The surface this antibody covers is mostly one face of a helix, together with a neighbouring strand and the loop at the helix's end. It belongs to a host attachment protein from an unclassified Caballeronia, and the sequence may be a single domain of that protein.

Target: MTAITWVLAADGRRARIFETRGLALDLQQVEDIRNPALQAADSIDKGRDSFAKALASFLEESRLRHRFDRLRLAVEPEFLGALRERLSSETLKLVYEARSNEVSNVNVQDARR

Starting antibody Fv, heavy and light variable domains: VH: EVQLVESGGGLVQPGGSLRLSCAASGFDFDDYRMHWVRQAPGKGLEWVASIFPILDKISYADSVKGRFTISADTSKNTAYLQMNSLRAEDTAVYYCARSDHLLMDYWGQGTLVTVSS VL: DIQMTQSPSSLSASVGDRVTITCRASQSIYHSLAWYQQKPGKAPKLLIYSASSLQSGVPSRFSGSRSGTDFTLTISSLQPEDFATYYCQQYYDTPLTFGQGTKVEIK

Modelled complex:
Amino acid sequence: MTAITWVLAADGRRARIFETRGLALDLQQVEDIRNPALQAADSIDKGRDSFAKALASFLEESRLRHRFDRLRLAVEPEFLGALRERLSSETLKLVYEARSNEVSNVNVQDARR
Amino acid sequence: EVQLVESGGGLVQPGGSLRLSCAASGFDFDDYRMHWVRQAPGKGLEWVASIFPILDKISYADSVKGRFTISADTSKNTAYLQMNSLRAEDTAVYYCARSDHLLMDYWGQGTLVTVSS
Amino acid sequence: DIQMTQSPSSLSASVGDRVTITCRASQSIYHSLAWYQQKPGKAPKLLIYSASSLQSGVPSRFSGSRSGTDFTLTISSLQPEDFATYYCQQYYDTPLTFGQGTKVEIK
């Protein structure tokens, strides 16, 4: 069975998930999630924190449903800390290219298209 | 303490409509997915619909798609099931359930919907 | 849709007996299977998730296992409060589907 890789491209406003299988190099978008809290004029910080919690929960659900074998985080640096804090230890074990230095090389803008 | 209380069940004629409510308390409503699961008299469990309110992610069973609408009001900690074009086979006890990552760990006590002429 | 075939449909047992209930998925669902207990007039209660993980507050006499697409719920020593109907449920894919149920009755 070919490993399923998910690439999460996200910031505090939007998360898109792209999927590829081991031999297929083309990424196919499988999720596009907008932060509904930032559609209101209220607190930006609360909206980003609640979005990080919701995304972590969605990823854990997806792990339990065996939707991916590996996870790559292409996440805006300011949001990455909030997200990583909320990921389950089991989800973190599947994170592939790490959690730290994706700032300048993260293709968030391209993946957001 | 986690509580889910369903309401809105009753007797309705075929083709009619009902709106079910599931009032939630004792947990942060934004963190969980809500489900409706039904059980026809003397029968097994059938999943109906799910919503993850904070992400607005919704899914339906094929048997209700186009007729039922799940929604949530996070400010009221309440999930809803709007049931339109009701049929006799929709007769069931309707449970709402909370899930922690699709694991339905808390359920309400159910509300009976009877669709009969 | 993923069909869950549960057996037996009913069984009779005595307090202290070892009880085994099986559930077969129509396709691979990996470990995405839960077991529920339901008593008459009550809502279902989650017992097991991820095929073999025990939900908090559930007695250790309950256990779950998996072999391929075959899943088993075991009650090692049946207690009076365990007489109920048991359902398996897959959450690998939508629609979420349940087995038909197994009624465990007192002998």
């Amino acid at each position: 069975m070919t490993a399923i890789t998910w690439v999460l491209a996200a910031d505090g406003r939007r998360a898109r998930i792209f999927e590829t299988r081991g031999l297929a190099l083309d990424l196919q978008q499988v999720e596009d999630i907008r932060n509904p809290a930032l559609q209101a004029a209220d607190s930006i910080d609360k909206g980003r924190d609640s979005f990080a919690k919701a995304l972590a929960s969605f990823l854990e659900e997806s792990r339990l449903r065996h939707r991916f074998d590996r996870l790559r985080l292409a996440v805006e640096p300011e949001f990455l800390g909030a997200l990583r804090e909320r990921l389950s230890s089991e989800t973190l074990k599947l994170v592939y290219e790490a959690r730290s230095n994706e700032v300048s090389n993260v293709n968030v803008q391209d993946a957001r298209r | 303490e986690v509580q889910l209380v369903e309401s809105g069940g009753g007797l309705v004629q075929p083709g009619g409509s009902l709106r079910l409510s599931c009032a939630a308390s004792g947990f942060d409503f934004d963190d969980y997915r809500m489900h409706w699961v039904r059980q026809a008299p003397g029968k097994g469990l059938e999943w109906v619909a799910s919503i993850f309110p904070i992400l607005d992610k919704i899914s339906y069973a094929d048997s209700v798609k186009g007729r039922f609408t799940i929604s949530a009001d996070t400010s009221k900690n309440t999930a809803y099931l709007q049931m339109n074009s009701l049929r006799a086979e929709d007769t069931a006890v309707y449970y709402c359930a909370r899930s922690d990552h699709l694991l339905m760990d808390y359920w309400g006590q159910g509300t009976l919907v009877t669709v009969s002429s | 849709d993923i069909q869950m075939t549960q057996s037996p449909s009913s069984l009779s047992a005595s307090v202290g007996d070892r009880v085994t209930i099986t559930c077969r998925a129509s396709q691979s669902i990996y470990h995405s299977l839960a077991w529920y207990q339901q008593k008459p007039g009550k809502a279902p209660k989650l017992l097991i998730y991820s095929a073999s993980s025990l939900q908090s507050g559930v007695p250790s006499r309950f256990s779950g296992s998996r072999s391929g697409t075959d899943f088993t719920l075991t009650i090692s020593s049946l207690q009076p409060e365990d007489f109920a109907t048991y359902y398996c449920q897959q959450y690998y894919d939508t629609p979420l589907t349940f087995g038909q149920g197994t009624k465990v009755e007192i002998k």

The target's helix presents Lys53, Glu61 and Arg65 among the nonpolar Phe51, Ala54, Phe58 and Leu64. Its strand carries Glu31 and Ile33, and its loop His66 and Arg67. Antibody residues are labelled heavy or light and numbered sequentially along each chain.

Every structure and outcome here comes from prediction, with no binding measured. Each mutant is compared with the parent, meaning the best design so far, which is initially the starting antibody.

What follows from changing heavy aspartate 28 to arginine, in CDR-H1? The change is expected to hurt. Asp28 forms a salt bridge with the target's Lys53, whereas the mutant cannot be placed on the target with confidence. Reversing the charge probably turns attraction to that lysine into repulsion.

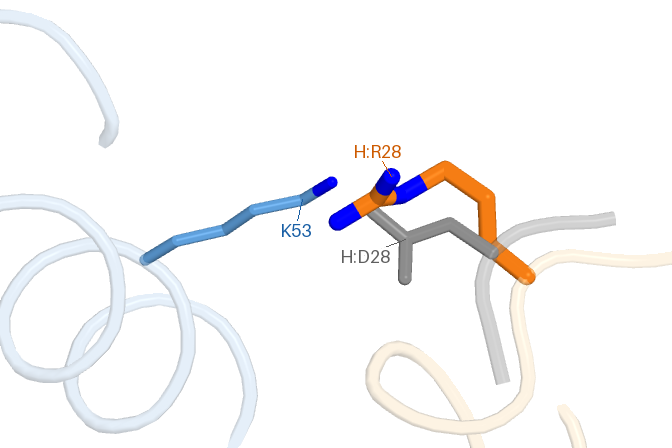
Heavy aspartate 28 to arginine beside the target's Lys53, with the old side chain gray, the new one orange and target residues blue. Throughout, dashed lines are the polar contacts of just the one model drawn; the discussion ignores those that don't recur across predictions.

How does heavy lysine 57 to alanine, in CDR-H2, fare? It comes out far behind in the prediction. Lys57 pairs with the target's Glu31 on the strand, and with alanine there the model finds no reliable binding arrangement. A methyl group has neither the charge nor the reach to replace that salt bridge, which may explain the loss.

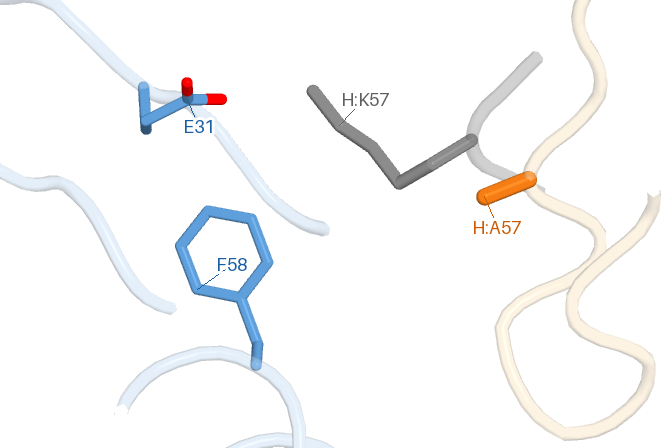
Heavy lysine 57 to alanine, with the target's Glu31 and Phe58.

What about heavy histidine 101 to tryptophan, in CDR-H3? This is predicted to destabilize the complex greatly. His101 hydrogen-bonds to the target's Ser57 and lies against Ser57, Glu60, Glu61 and Leu64. The mutant's placement is uncertain, but a reasonable inference is that the larger indole cannot fit this closely surrounded, partly polar site.

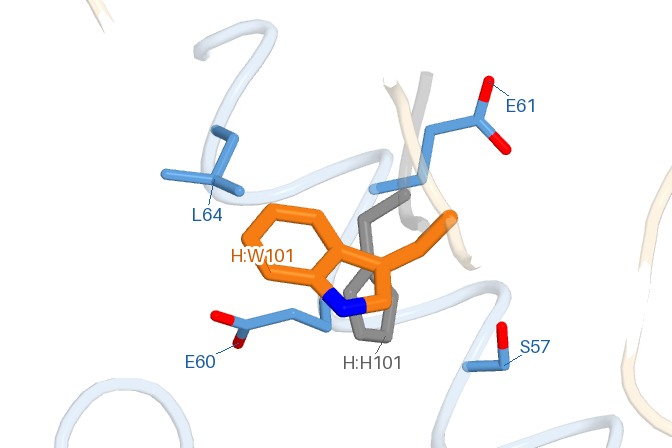
Heavy histidine 101 to tryptophan among the target's Ser57, Glu60, Glu61 and Leu64.

Does changing heavy arginine 33 to lysine, in CDR-H1, matter? The prediction is about level, and the parent stays. Like arginine, lysine rests against the target's Glu61 and forms a salt bridge with it, although light Tyr91 loses its backbone hydrogen bond to the target's Arg65. Either long, positive side chain seems to serve.

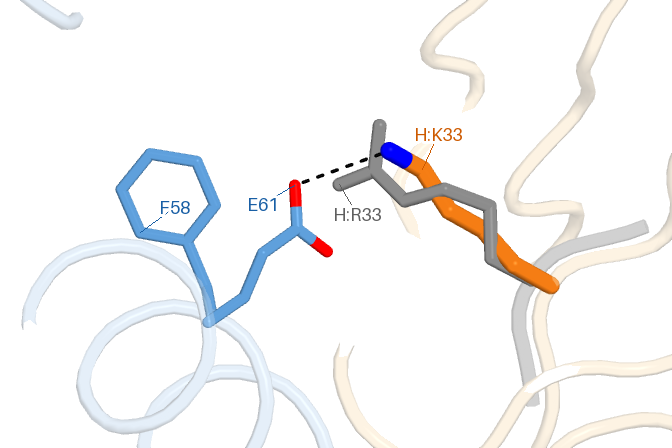
Heavy arginine 33 to lysine, with the target's Phe58 and Glu61.

What is the effect of heavy aspartate 31 to glutamate, in the same loop? It is expected to make little difference and is not kept. Both acids touch the target's Lys53 and pair with its charge. The flexible lysine can presumably accommodate a partner one carbon longer.

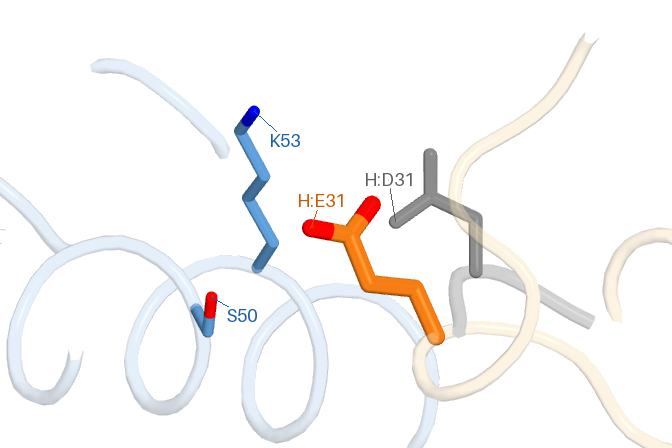
Heavy aspartate 31 to glutamate near the target's Ser50 and Lys53.

And heavy arginine 33 to tryptophan? The change is expected to hurt badly. Arginine's salt bridge and packing with the target's Glu61 give way to a complex that cannot be modelled with confidence. Tryptophan removes the charge that lysine preserves and also adds a wide ring, so either could be responsible.

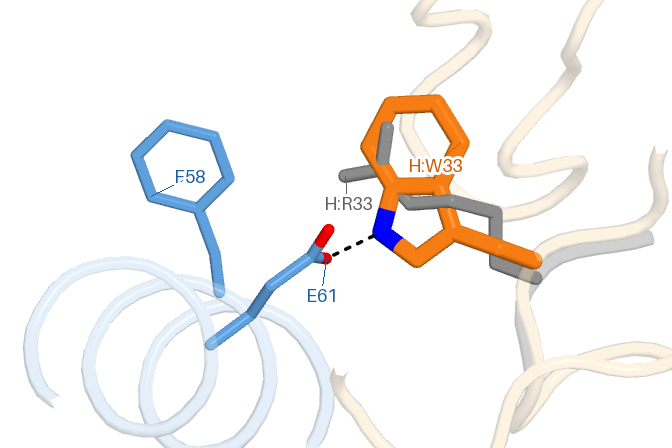
Heavy arginine 33 to tryptophan, with the target's Phe58 and Glu61.

Where does heavy phenylalanine 52 to methionine, in CDR-H2, leave the design? It comes out roughly even in the prediction, so phenylalanine remains. The ring sits against the target's Ala54, while the flexible methionine reaches Ser57 and Phe58 as well. Elsewhere, light Tyr91 loses its backbone hydrogen bond to the target's Arg65. Touching more of the helix brings no net gain here.

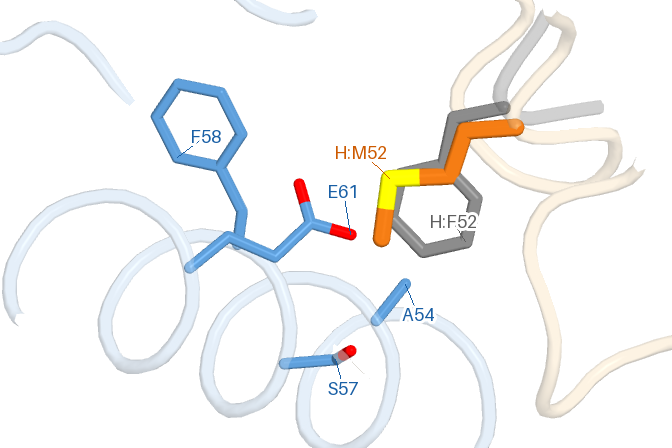
Heavy phenylalanine 52 to methionine beside the target's Ala54, Ser57, Phe58 and Glu61.

What happens on changing light tyrosine 30 to tryptophan, in CDR-L1? This is predicted to stabilize the complex, and the mutant becomes the parent. Both rings lie against the target's His66. Meanwhile heavy Phe52 gains contact with the target's Ser57, and light Tyr91 loses contact with its Leu64. The broader indole may cover the histidine better, though the contacts alone do not explain the gain.

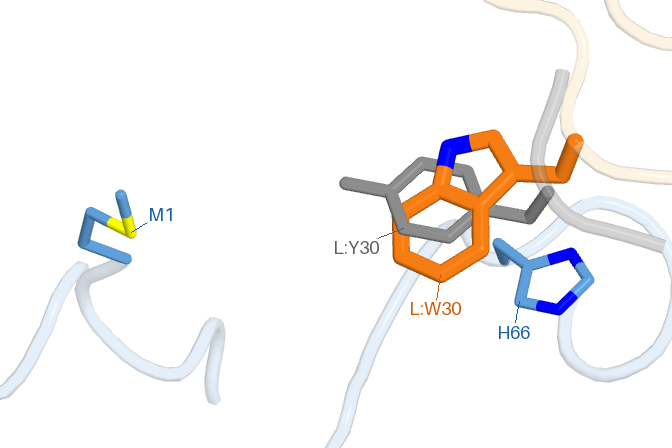
Light tyrosine 30 to tryptophan, with the target's Met1 and His66.

How does heavy leucine 55 to serine, in CDR-H2, compare with this parent? It falls far behind in the prediction. Leu55 nestles against the target's Ile33, Phe51 and Ala54, a nonpolar patch between strand and helix. With serine, no dependable arrangement emerges, probably because a small, polar side chain leaves that patch unfilled.

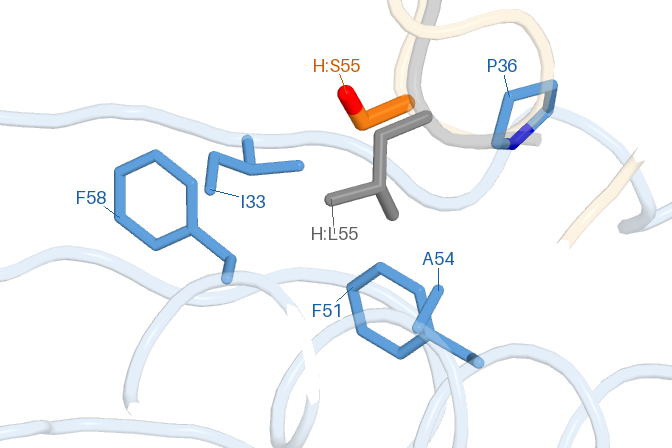
Heavy leucine 55 to serine, overlaid on the parent's pose, with the target's Ile33, Pro36, Phe51, Ala54 and Phe58.

What does heavy arginine 33 to methionine do? It is predicted to destabilize the complex severely. In the current parent, Arg33 hydrogen-bonds to the target's Ser57, including its backbone, besides packing and pairing with Glu61. The methionine mutant has no trustworthy placement. Since slender, neutral methionine shares the fate of tryptophan while lysine is tolerated, positive charge is the likeliest requirement.

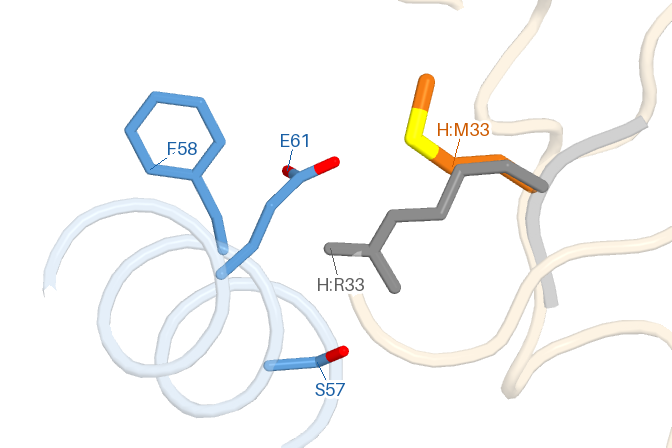
Heavy arginine 33 to methionine, with the target's Ser57, Phe58 and Glu61.

What comes of heavy isoleucine 54 to proline, in CDR-H2? The predicted complex is essentially as stable as before, and the parent is retained. Isoleucine rests on the target's Ala54, whereas proline only grazes Ala54 and Pro36. However, heavy Leu55 now reaches the target's Phe58, and heavy Asp56 meets its Pro36. These neighbours may make up for the lighter contact.

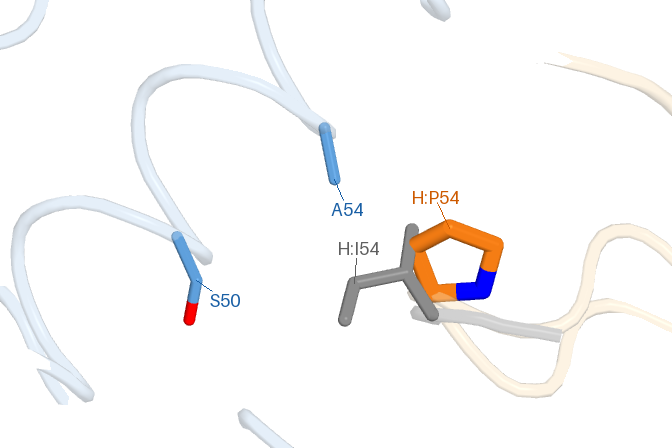
Heavy isoleucine 54 to proline near the target's Ser50 and Ala54.

How is heavy leucine 55 to phenylalanine received? It is expected to hurt a great deal. Leucine's fit against the target's Ile33, Phe51 and Ala54 is replaced by an uncertain binding arrangement. Phenylalanine is hydrophobic too, but larger and flatter. Taken with serine, it suggests that this patch selects for size and shape as well as nonpolar character.

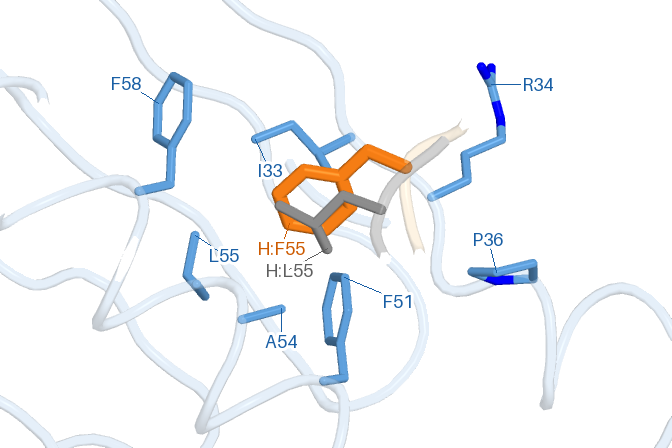
Heavy leucine 55 to phenylalanine among the target's Ile33, Arg34, Pro36, Phe51, Ala54, Leu55 and Phe58.

What is the result of light aspartate 93 to glutamate, in CDR-L3? The mutant is neither ahead nor behind in the prediction, and aspartate stays. Asp93 forms salt bridges with the target's Arg65 and Arg67, while glutamate merely brushes Arg65. The contacts would suggest a penalty, so perhaps these pairings at the edge of the site contribute little.

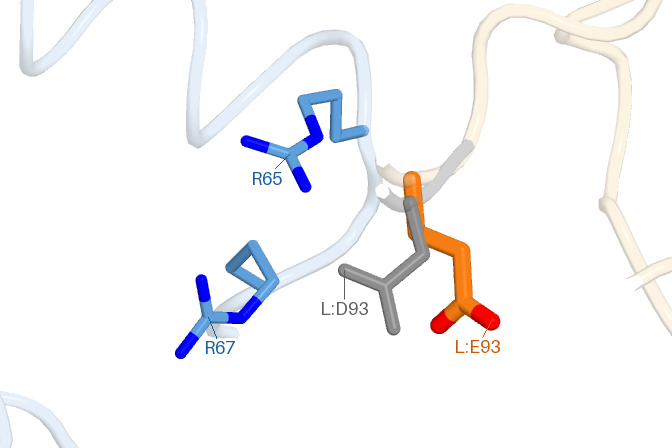
Light aspartate 93 to glutamate, with the target's Arg65 and Arg67.

What about heavy lysine 57 to threonine? This change is expected to hurt. In the current parent, Lys57 pairs with the target's Glu31 and lies along Ile33 and Phe58, but threonine makes no lasting contact. Elsewhere, heavy Arg33 loses a hydrogen bond to the target's Ser57, heavy Phe52 leaves its Ala54, and light Asp93 loses the salt bridge to its Arg65, though light Tyr91 regains its Leu64. As with alanine, a short, neutral residue appears unable to hold the strand.

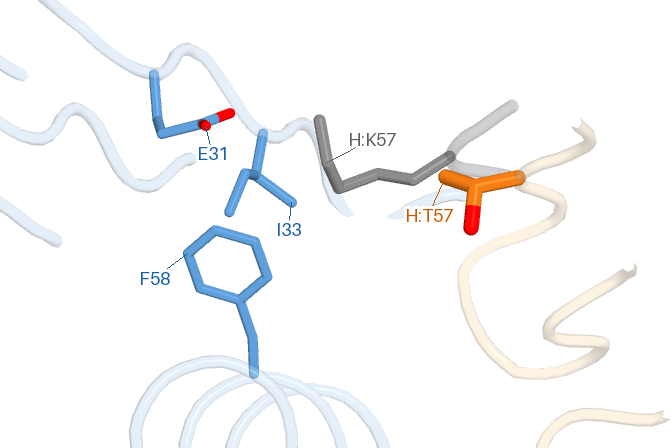
Heavy lysine 57 to threonine, with the target's Glu31, Ile33 and Phe58.

How does light serine 32 to leucine, in CDR-L1, turn out? It comes out ahead in the prediction and joins light Trp30 in the new parent. Ser32 hydrogen-bonds to the backbone of the target's Leu64 in the starting antibody, but by this stage it only skims Leu64 and Arg65. Leucine settles against Arg65, plausibly using the nonpolar stem of that arginine as a packing surface.

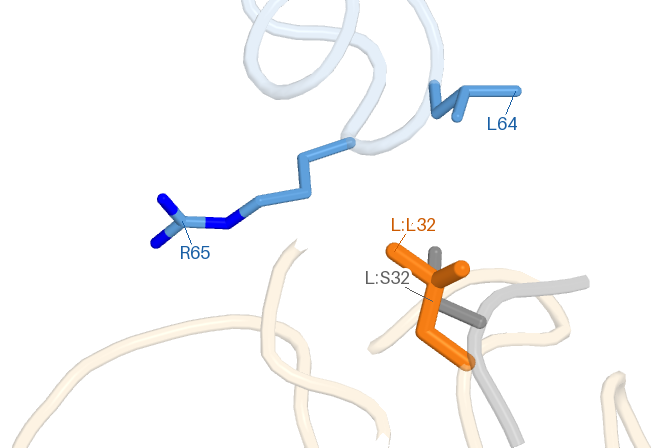
Light serine 32 to leucine beside the target's Leu64 and Arg65.

What follows from heavy leucine 102 to isoleucine, in CDR-H3? The change is expected to help and is kept. Leucine contacts the target's Glu61 and Arg65, and isoleucine adds Leu64. Heavy Arg33 also gains packing against the target's Glu61, and light Tyr91 gains a backbone hydrogen bond to its Arg65, while light Asp93 loses its salt bridge to that arginine. The side chains are isomers, so branching nearer the backbone probably suits this stretch of helix better.

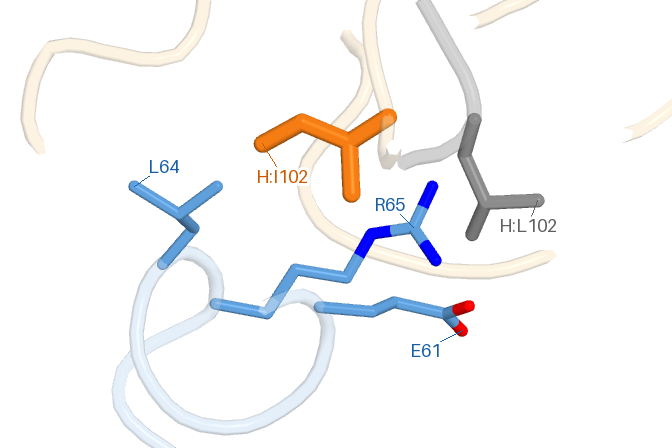
Heavy leucine 102 to isoleucine, with the target's Glu61, Leu64 and Arg65.

The best design overall combines light tyrosine 30 to tryptophan, light serine 32 to leucine and heavy leucine 102 to isoleucine. It comes out far ahead of the starting antibody in the prediction, with a confidently modelled interface.

Final design: VH: EVQLVESGGGLVQPGGSLRLSCAASGFDFDDYRMHWVRQAPGKGLEWVASIFPILDKISYADSVKGRFTISADTSKNTAYLQMNSLRAEDTAVYYCARSDHILMDYWGQGTLVTVSS VL: DIQMTQSPSSLSASVGDRVTITCRASQSIWHLLAWYQQKPGKAPKLLIYSASSLQSGVPSRFSGSRSGTDFTLTISSLQPEDFATYYCQQYYDTPLTFGQGTKVEIK

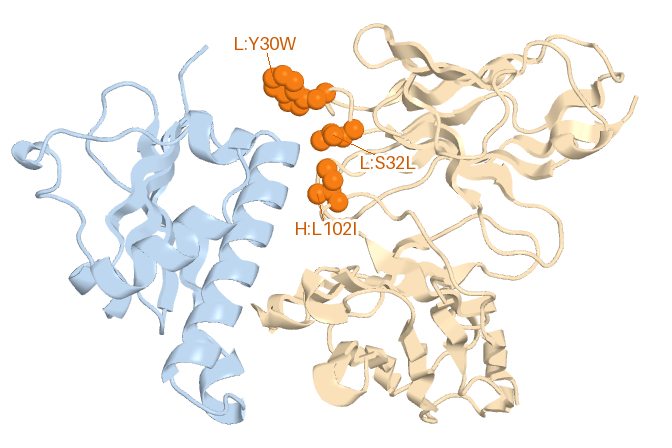
The whole final complex, with the target pale blue, the antibody pale orange and the side chains that differ from the start as orange spheres.

For this target, the predictions favor a heavy chain that complements the surface charges: a long, positive residue at heavy 33 for the target's Glu61, lysine at heavy 57 for its Glu31, and acids at heavy 28 and 31 for its Lys53. They also favor leucine at heavy 55 for the nonpolar patch, and histidine at heavy 101 against the helix. Heavy 52, heavy 54 and light 93 each tolerate the alternative tried.

The predicted gains cluster around the target's Leu64, Arg65 and His66, where a broad aromatic ring at light 30, leucine at light 32 and isoleucine at heavy 102 supply hydrophobic packing. The predictions argue against reversing the charge at heavy 28, neutralizing heavy 33, putting a short, neutral residue at heavy 57, making heavy 55 small and polar, or introducing a bulkier ring at heavy 55 or 101.